# Fitting a helical minibinder to a Marinobacter response regulator

This site asks a binder to handle charged and nonpolar surface side by side. A stretch rich in aspartate and glutamate runs beside exposed methionine, leucine and tyrosine side chains. Covering nonpolar groups tends to help binding, but covering a carboxylate strips away water at a cost that new interactions must repay.

The target is a two-component system response regulator from Marinobacter: MDNIQATTPLVLIAEDDPDDRMLIREAFEERCPNCRLRFVQDGEELMAFIGESLSDAQNLSPSVLPDMVLLDLNMPLKDGRESLIELRNIALFEQVPTVVMTTSESDEDKQFCLANGADDYLVKPSSYTKLLDAVESLQPYFLKNTGNH

The starting design is a 67-residue minibinder: SERKEMLRQEIYAVKVSMHALKQFSDDVEAENPGSDSEEVKQTLQDAKDAFDFLKGKLEELKAELAQ

A model of the two together, with the target as the first chain:
């Protein structure tokens, strides 16, 4: 028996720095304790996750789509800008909110990401307290079905 | 707990400082490409030493947070 009210949001987070992954995890655990987090460390791992989701959908299996993607631009090997474009070319993920959170304050990076389908662009905050606030501000992206009437 | 929250604040602040040092070093290198200047070399070494000190501090804080 499905309990529609018990669906746990899944946030997919692409972040290569293990310390940033830990801090983001802690911030989500504090402000969004009822969501699951899946971390990938680069664009290749991101594409592997997407491939699993596509395979599940093709086999008519329940696919585990994230309710939001949080993407860092500055990843080794496969650039987050390239990953954004690839993610947005996948029809299954077109309805999944994608937020960029990165250290880049460049207007060029911001405009590029928004033009290529990012739903928001956040500069990584200057303090942990502001990271908590930023994480809380993301809730409308991944909790949209629970409180919507 | 409040102690773990304080540790997270300190860890994050150290990470911000480490990022600033790396950016500073990158800027110095970009403004002085291929420089043989001993002043430039010393500046970059001082930034590396400060970065390495903060990295050590970061590991101590992470170890305490894990307890």
């Amino acid at each position: 028996m499905d309990n529609i009210q018990a669906t746990t949001p899944l946030v997919l987070i692409a972040e290569d720095d293990p310390d940033d992954r830990m801090l983001i995890r802690e911030a989500f655990e504090e402000r969004c304790p009822n969501c699951r987090l899946r971390f990938v460390q680069d664009g290749e791992e991101l594409m592997a996750f997407i491939g699993e989701s596509l395979s599940d959908a093709q086999n008519l299996s329940p696919s585990v789509l994230p309710d939001m993607v949080l993407l860092d631009l500055n990843m080794p090997l496969k650039d987050g800008r390239e990953s954004l474009i690839e993610l947005r070319n996948i029809a299954l993920f077109e309805q999944v909110p994608t937020v960029v959170m990165t250290t880049s304050e460049s207007d060029e990076d911001k405009q590029f990401c928004l033009a290529n389908g990012a739903d928001d662009y956040l500069v990584k905050p200057s303090s942990y307290t502001k990271l908590l606030d930023a994480v809380e501000s993301l809730q409308p992206y991944f909790l949209k079905n629970t409180g919507n009437h | 707990s409040e102690r773990k929250e304080m540790l997270r604040q300190e860890i994050y602040a150290v990470k911000v400082s480490m990022h600033a040092l790396k950016q500073f070093s990158d800027d110095v290198e970009a403004e002085n490409p291929g420089s043989d200047s001993e002043e430039v070399k010393q500046t970059l070494q001082d930034a590396k030493d400060a970065f390495d000190f903060l990295k050590g501090k970061l590991e101590e804080l992470k170890a305490e947070l894990a307890q």

Nothing here is measured in the laboratory; all structures and effects on binding are a model's predictions.

At the start, the binder's first helix supplies most of the interface. Its Y12 lies against target L23, L131 and the segment from P125 to Y128, and hydrogen bonds to the P125 backbone. Binder R8 and Q9 also meet target Y128, while binder I11 touches target L23 and binder H19 touches target T103. Salt bridges link binder R8 to target E26, binder K15 to target D17 and D19, and binder K62, on the second helix, to target D19. All mutations below are in the binder.

## Design 1: R8→F + K62→I

With R8→F + K62→I, predicted binding is essentially unchanged. Binder F8 still lies against target E26 and Y128 but cannot form arginine's salt bridge, and binder I62 only grazes target D19 and M22. A repulsive pairing of binder E5 with target E30 also disappears, perhaps offsetting the lost bridges. The starting design is retained.

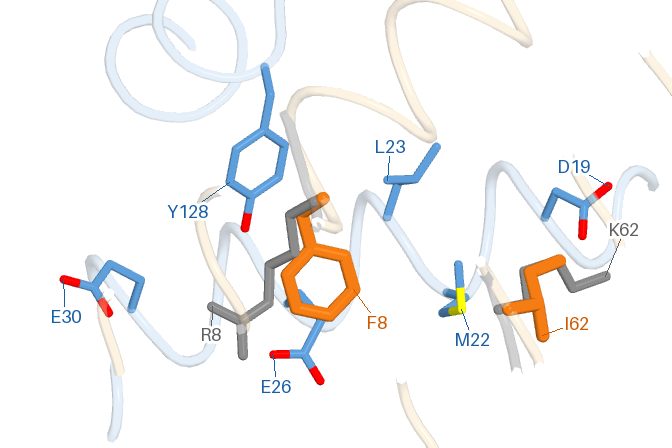
R8→F + K62→I near target D19, M22, E26 and Y128, with old side chains in gray, new ones in orange and target residues in blue. Each close-up shows one of several predicted models, with close polar atoms joined by dashes; the text counts only contacts that most of the models share.

## Design 2: Q9→R

Q9→R scores about level with the start and is not kept. Like glutamine, arginine rests on target Y128 and hydrogen bonds to target T129, so its extra length and charge seem to add little.

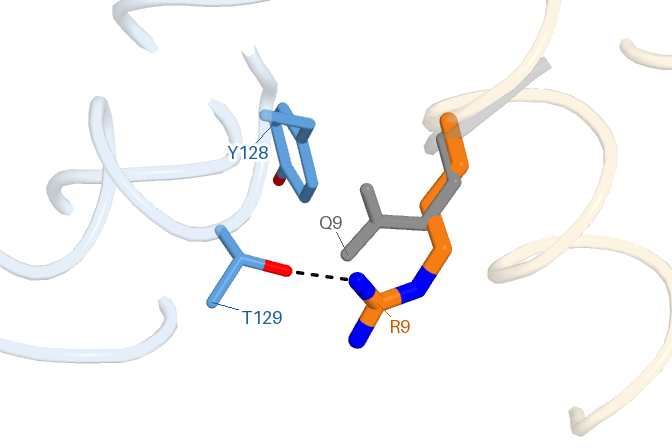
Q9→R beside target Y128 and T129.

## Design 3: L58→R + K62→R

L58→R + K62→R is strongly disfavored by the calculation. Both second-helix positions originally sit by target D19, but the mutant has no reliable docked structure, so contacts cannot explain the loss. Adding positive charge near an acidic patch does not guarantee a predicted gain.

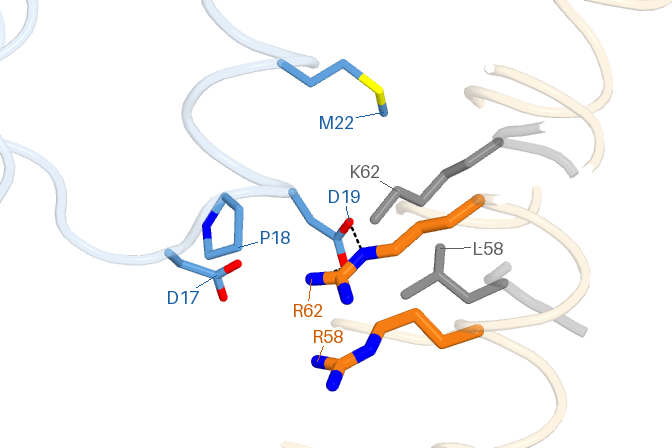
L58→R + K62→R with target D17, P18, D19 and M22.

## Design 4: Q9→H

Q9→H is expected to enhance affinity and gives the best design so far. Histidine keeps the packing against target Y128 and the hydrogen bond to target T129. Since the partners are the same, the reason is uncertain, though a flat, less flexible ring may fit the tyrosine better.

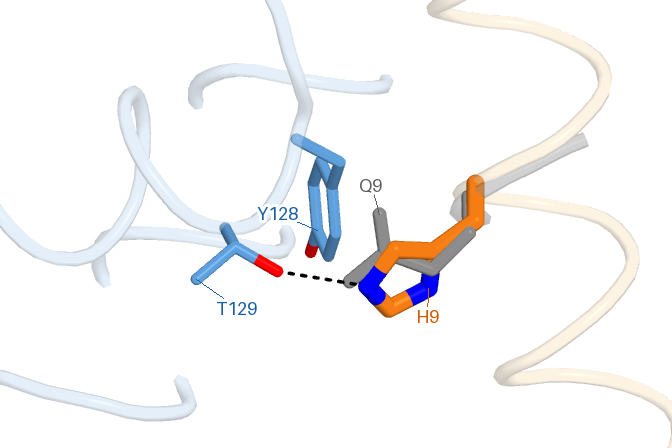
Q9→H beside target Y128 and T129.

## Design 5: K15→R + V16→W

K15→R + V16→W makes little predicted difference, and neither mutation is carried forward. Binder R15 bridges to target D17 and D20 instead of D17 and D19, and reaches target L23. Binder W16 meets target S126, as valine does. Binder H19 gains a hydrogen bond to target D20, but binder E59 approaches the like-charged target D19, so gains and costs may cancel.

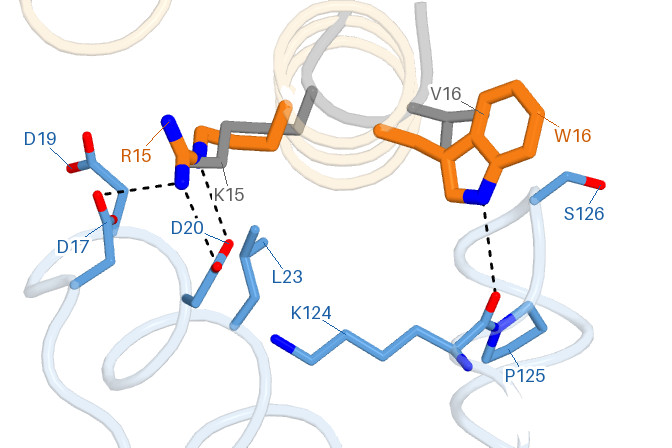
K15→R + V16→W with target D17, D19, D20, L23 and S126.

## Design 6: H9→S

H9→S yields a poorer predicted binder. Serine loses the hydrogen bond to target T129 and hardly reaches target Y128. Glutamine, arginine and histidine all make both contacts, which suggests that this position needs reach as well as polarity.

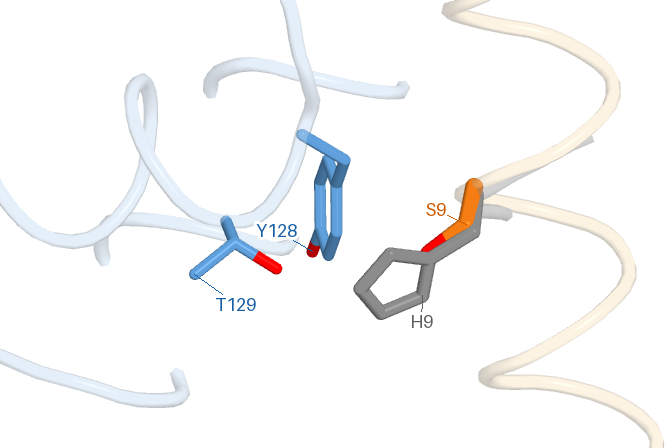
H9→S beside target Y128 and T129.

## Design 7: V16→I + L58→Y

Predicted binding is greatly reduced by V16→I + L58→Y. Beforehand, binder V16 rests on target S126 and binder L58 brushes target D19; afterward, the model cannot place the binder with confidence. Because design 5 accommodates tryptophan at 16, tyrosine at 58 is the likelier cause, although neither mutation is tested alone.

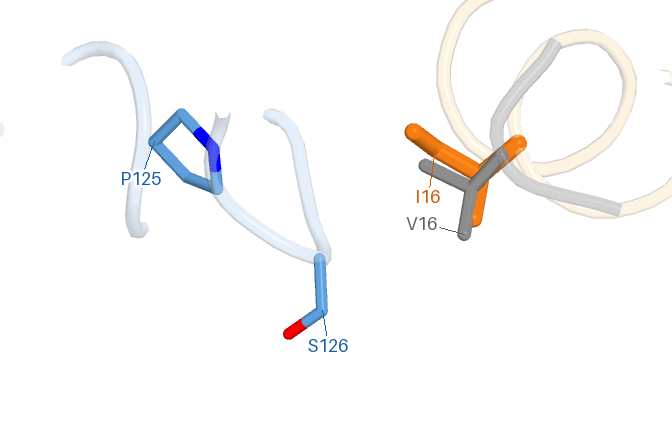
V16→I beside target P125 and S126.

## Design 8: K15→L + L58→M

K15→L + L58→M is favored by the calculation, and both mutations join H9 in the best design so far. Leucine gives up the salt bridges to target D17 and D19 and lies against target D19 and D20. Methionine makes fuller contact with target D19, and binder H19 gains a hydrogen bond to target D20. One reading is that lysine's bridges do not repay the cost of removing water from its charge.

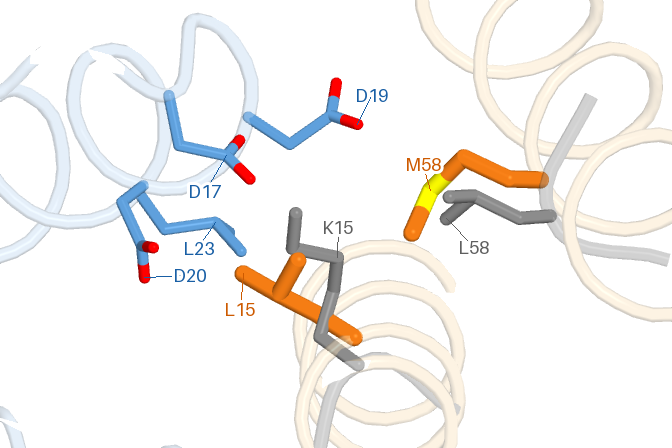
K15→L + L58→M with target D17, D19, D20 and L23.

## Design 9: L15→K

The reversion L15→K is expected to reduce affinity. Lysine forms salt bridges with target D17 and D20, yet binder H19 loses its hydrogen bond to target D20, and binder M58 and K62 lose their packing against target D19. This comparison isolates position 15: with M58 present, leucine is preferred, possibly because it lets its neighbors settle against the target.

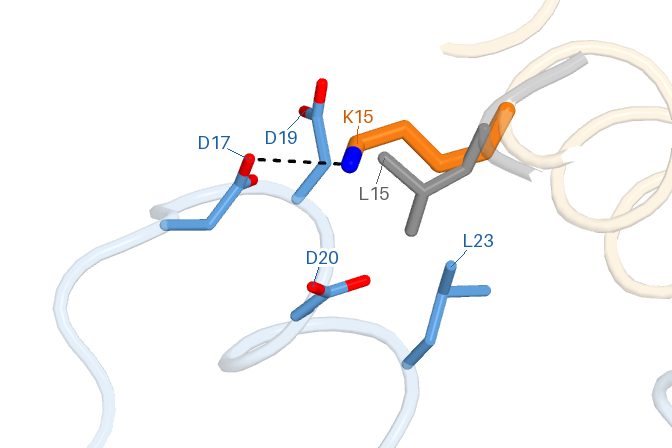
L15→K among target D17, D19, D20 and L23.

## Design 10: I11→M

I11→M improves predicted binding and is kept. Methionine touches the same target residues as isoleucine, M22 and L23, but its unbranched chain may adapt better to this nonpolar patch. The surroundings shift too: binder L15 reaches target L23, and binder K55 bridges to target D19. Against that, binder E59 nears target D19, binder K62 stops packing against it, and binder L65 leaves target M22.

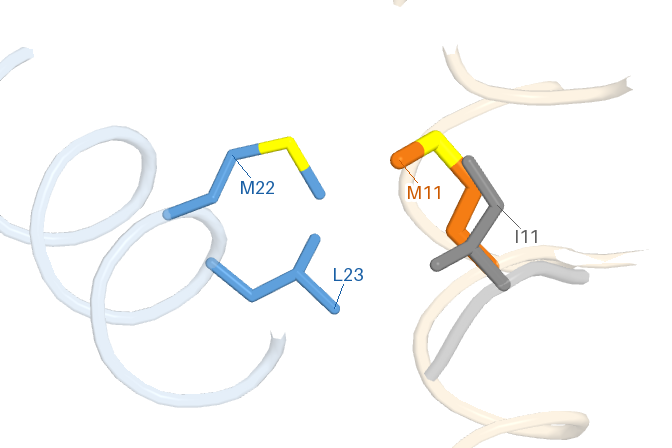
I11→M beside target M22 and L23.

## Design 11: S17→Q

The calculation is largely indifferent to S17→Q, so serine stays. Neither side chain makes lasting contact with the target, consistent with a first-helix position outside the interface.

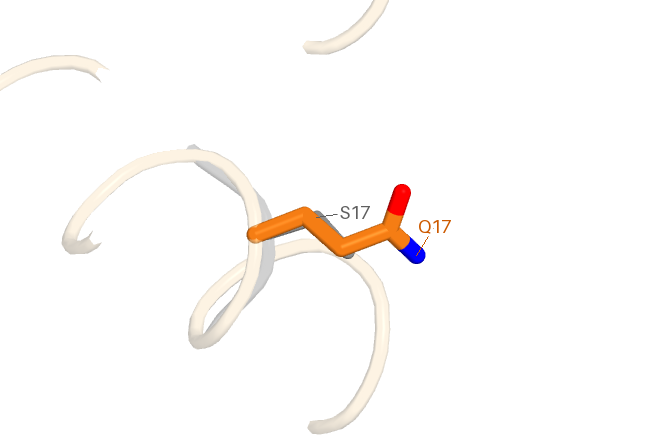
S17→Q, with no target residue near enough to draw.

## Design 12: R8→S + H19→K

R8→S + H19→K scores far below the best design so far. It replaces the arginine that engages target E26 and Y128 and the histidine that engages target D20 and T103. No dependable arrangement emerges for the mutant. Weakening both ends of the first helix's binding face is a plausible cause, but the two effects cannot be separated.

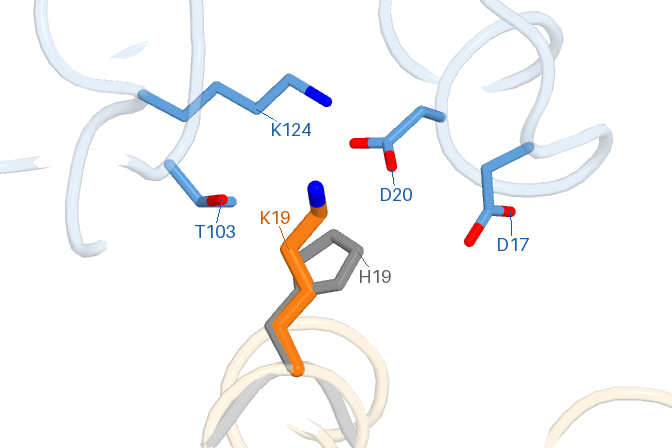
H19→K, laid onto the earlier design's pose, with target D17, D20, T103 and K124.

## Design 13: K55→E + M58→F

K55→E + M58→F is disfavored by the calculation. Phenylalanine keeps contact with target D19 and adds target L23, but binder positions 55 and 62 both lose their salt bridges to target D19. Glutamate finds no steady partner. The added packing may be too little to compensate, or the ring itself may fit poorly.

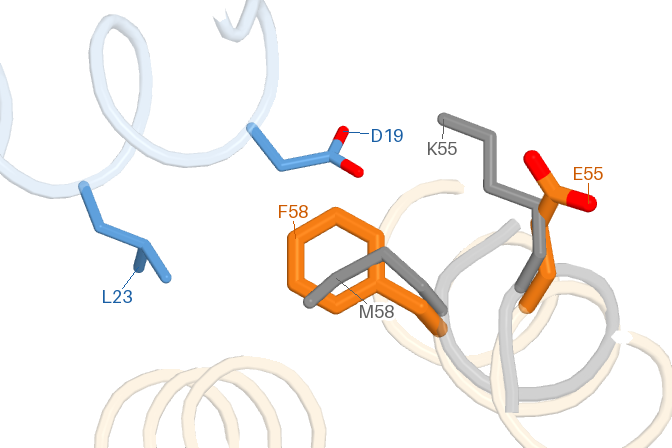
K55→E + M58→F with target D19 and L23.

## Design 14: L15→N + M58→K

L15→N + M58→K makes a much poorer predicted binder. The new contacts look attractive: binder N15 hydrogen bonds to target D17 and D20, and binder K58 bridges to target D19. However, leucine's packing is gone, along with binder K55's bridge to target D19 and binder K62's contact with target M22. Polar groups already bond well to water, so pairing them here may gain less than the lost packing costs.

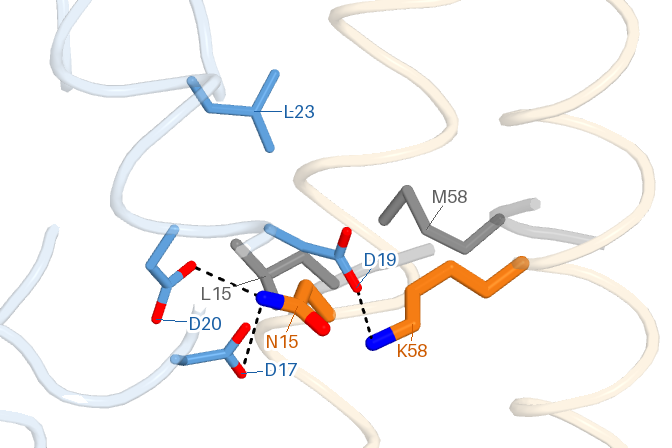
L15→N + M58→K with target D17, D19, D20 and L23.

## Design 15: L15→I + K55→M

L15→I + K55→M is expected to reduce affinity sharply. Isoleucine holds onto target D19 and L23 but not D20, binder M55 cannot replace the bridge to target D19, and binder M11 slips off target L23. Isoleucine branches closer to the backbone than leucine and may disturb local packing, though the mutation at 55 could also contribute.

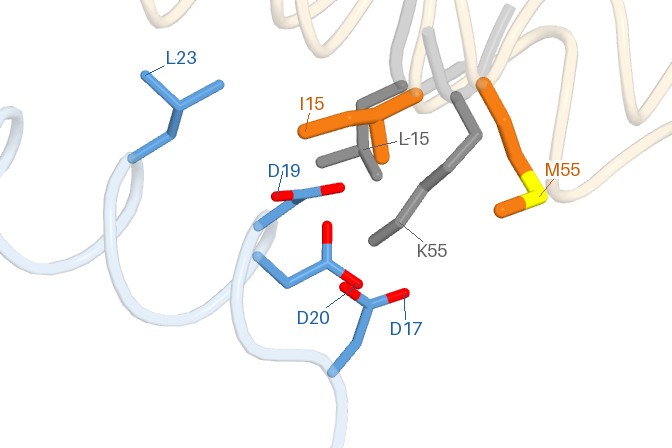
L15→I + K55→M with target D17, D19, D20 and L23.

## Design 16: L15→Y + K62→E

Predicted binding falls steeply with L15→Y + K62→E. The model settles on no trustworthy complex, so any explanation is tentative. Tyrosine may be too large for leucine's place against target D19, D20 and L23, and glutamate puts a negative charge where lysine pairs with target D19.

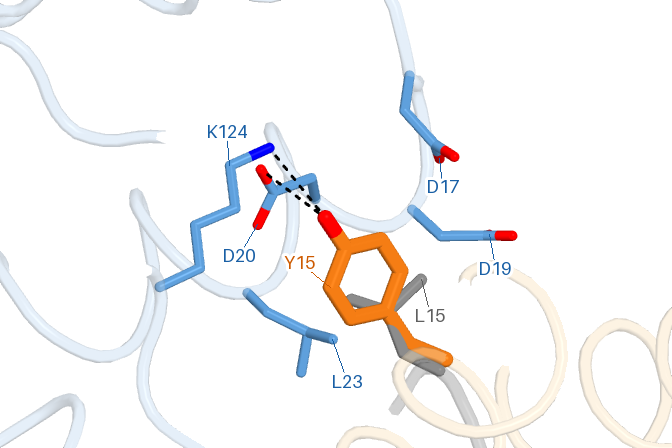
L15→Y with target D17, D19, D20, L23 and K124.

## Design 17: L15→M

L15→M scores below the best design so far. Methionine meets target D19, D20 and L23 just as leucine does, while binder H19 gains a hydrogen bond to target D17 and binder K55 loses its bridge to target D19. Both side chains are nonpolar, so leucine's particular shape appears to matter.

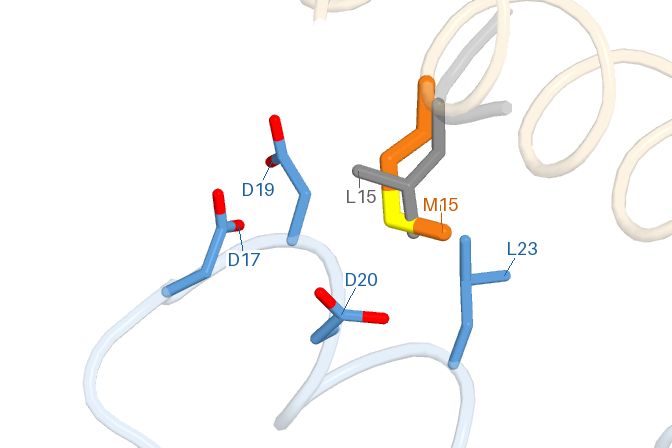
L15→M among target D17, D19, D20 and L23.

## Design 18: K55→Q + L65→F

K55→Q + L65→F gives a better predicted binder, and both mutations are kept. Glutamine trades the salt bridge with target D19 for a glancing contact, and binder E59 no longer sits near that like charge. Binder F65 lies against target E26, whereas leucine has no steady partner. Added packing, eased repulsion or both may account for the gain.

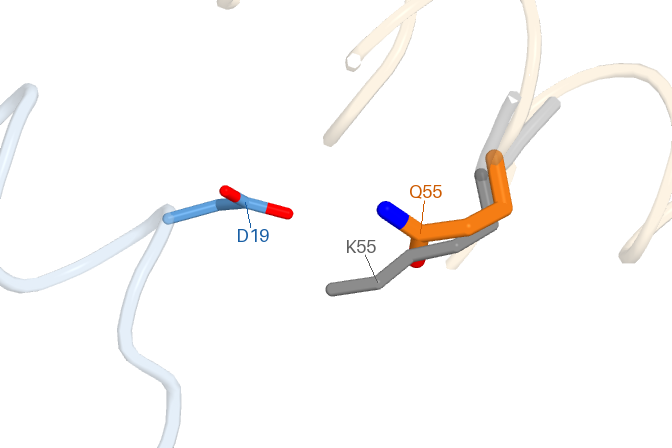
K55→Q beside target D19.

## The final design: Q9→H + I11→M + K15→L + K55→Q + L58→M + L65→F

Design 18 is the best overall, with a confidently modelled interface and predicted binding far above that of the start.

Its sequence is: SERKEMLRHEMYAVLVSMHALKQFSDDVEAENPGSDSEEVKQTLQDAKDAFDFLQGKMEELKAEFAQ

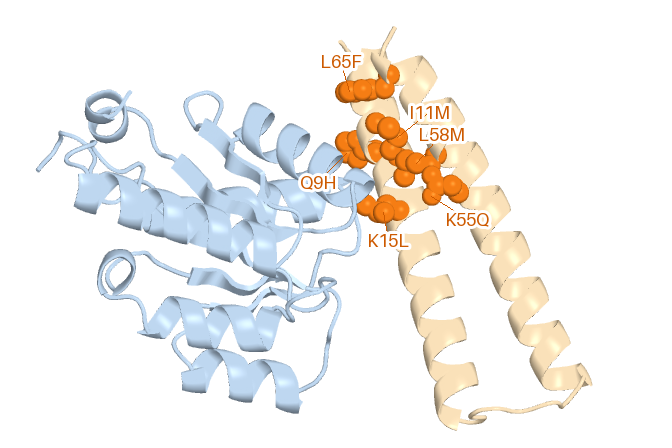
The whole final complex, with the target in pale blue, the binder in pale orange and side chains that differ from the start as orange spheres.

## What this target wants from a binder

The predictions favor a first helix that carries most of the interface. Binder Y12 sits among target L23, P125, S127, Y128 and L131, although it is never varied. Binder R8 pairs with target E26 and E30, and binder H19 hydrogen bonds to target D20; replacing them together with serine and lysine is strongly disfavored. Binder position 9 needs to reach target Y128 and T129, with histidine the best of those tried, and position 11 prefers methionine to isoleucine against target M22 and L23. At binder position 15, leucine is favored over lysine and methionine, even though it faces aspartates.

On the second helix, the favored combination places binder M58 against target D19, K62 in a salt bridge with that aspartate, a neutral Q55 nearby, and F65 against target E26. This advice is less certain because these positions change only in paired mutations.

The calculations argue against serine at binder position 9, and every design with an aromatic or positively charged residue at 58, or glutamate at 55 or 62, is a poorer predicted binder. Above all, they give no reason to match every target carboxylate with a positive charge. They favor closely fitting nonpolar side chains in the middle of this site, with salt bridges and hydrogen bonds around them.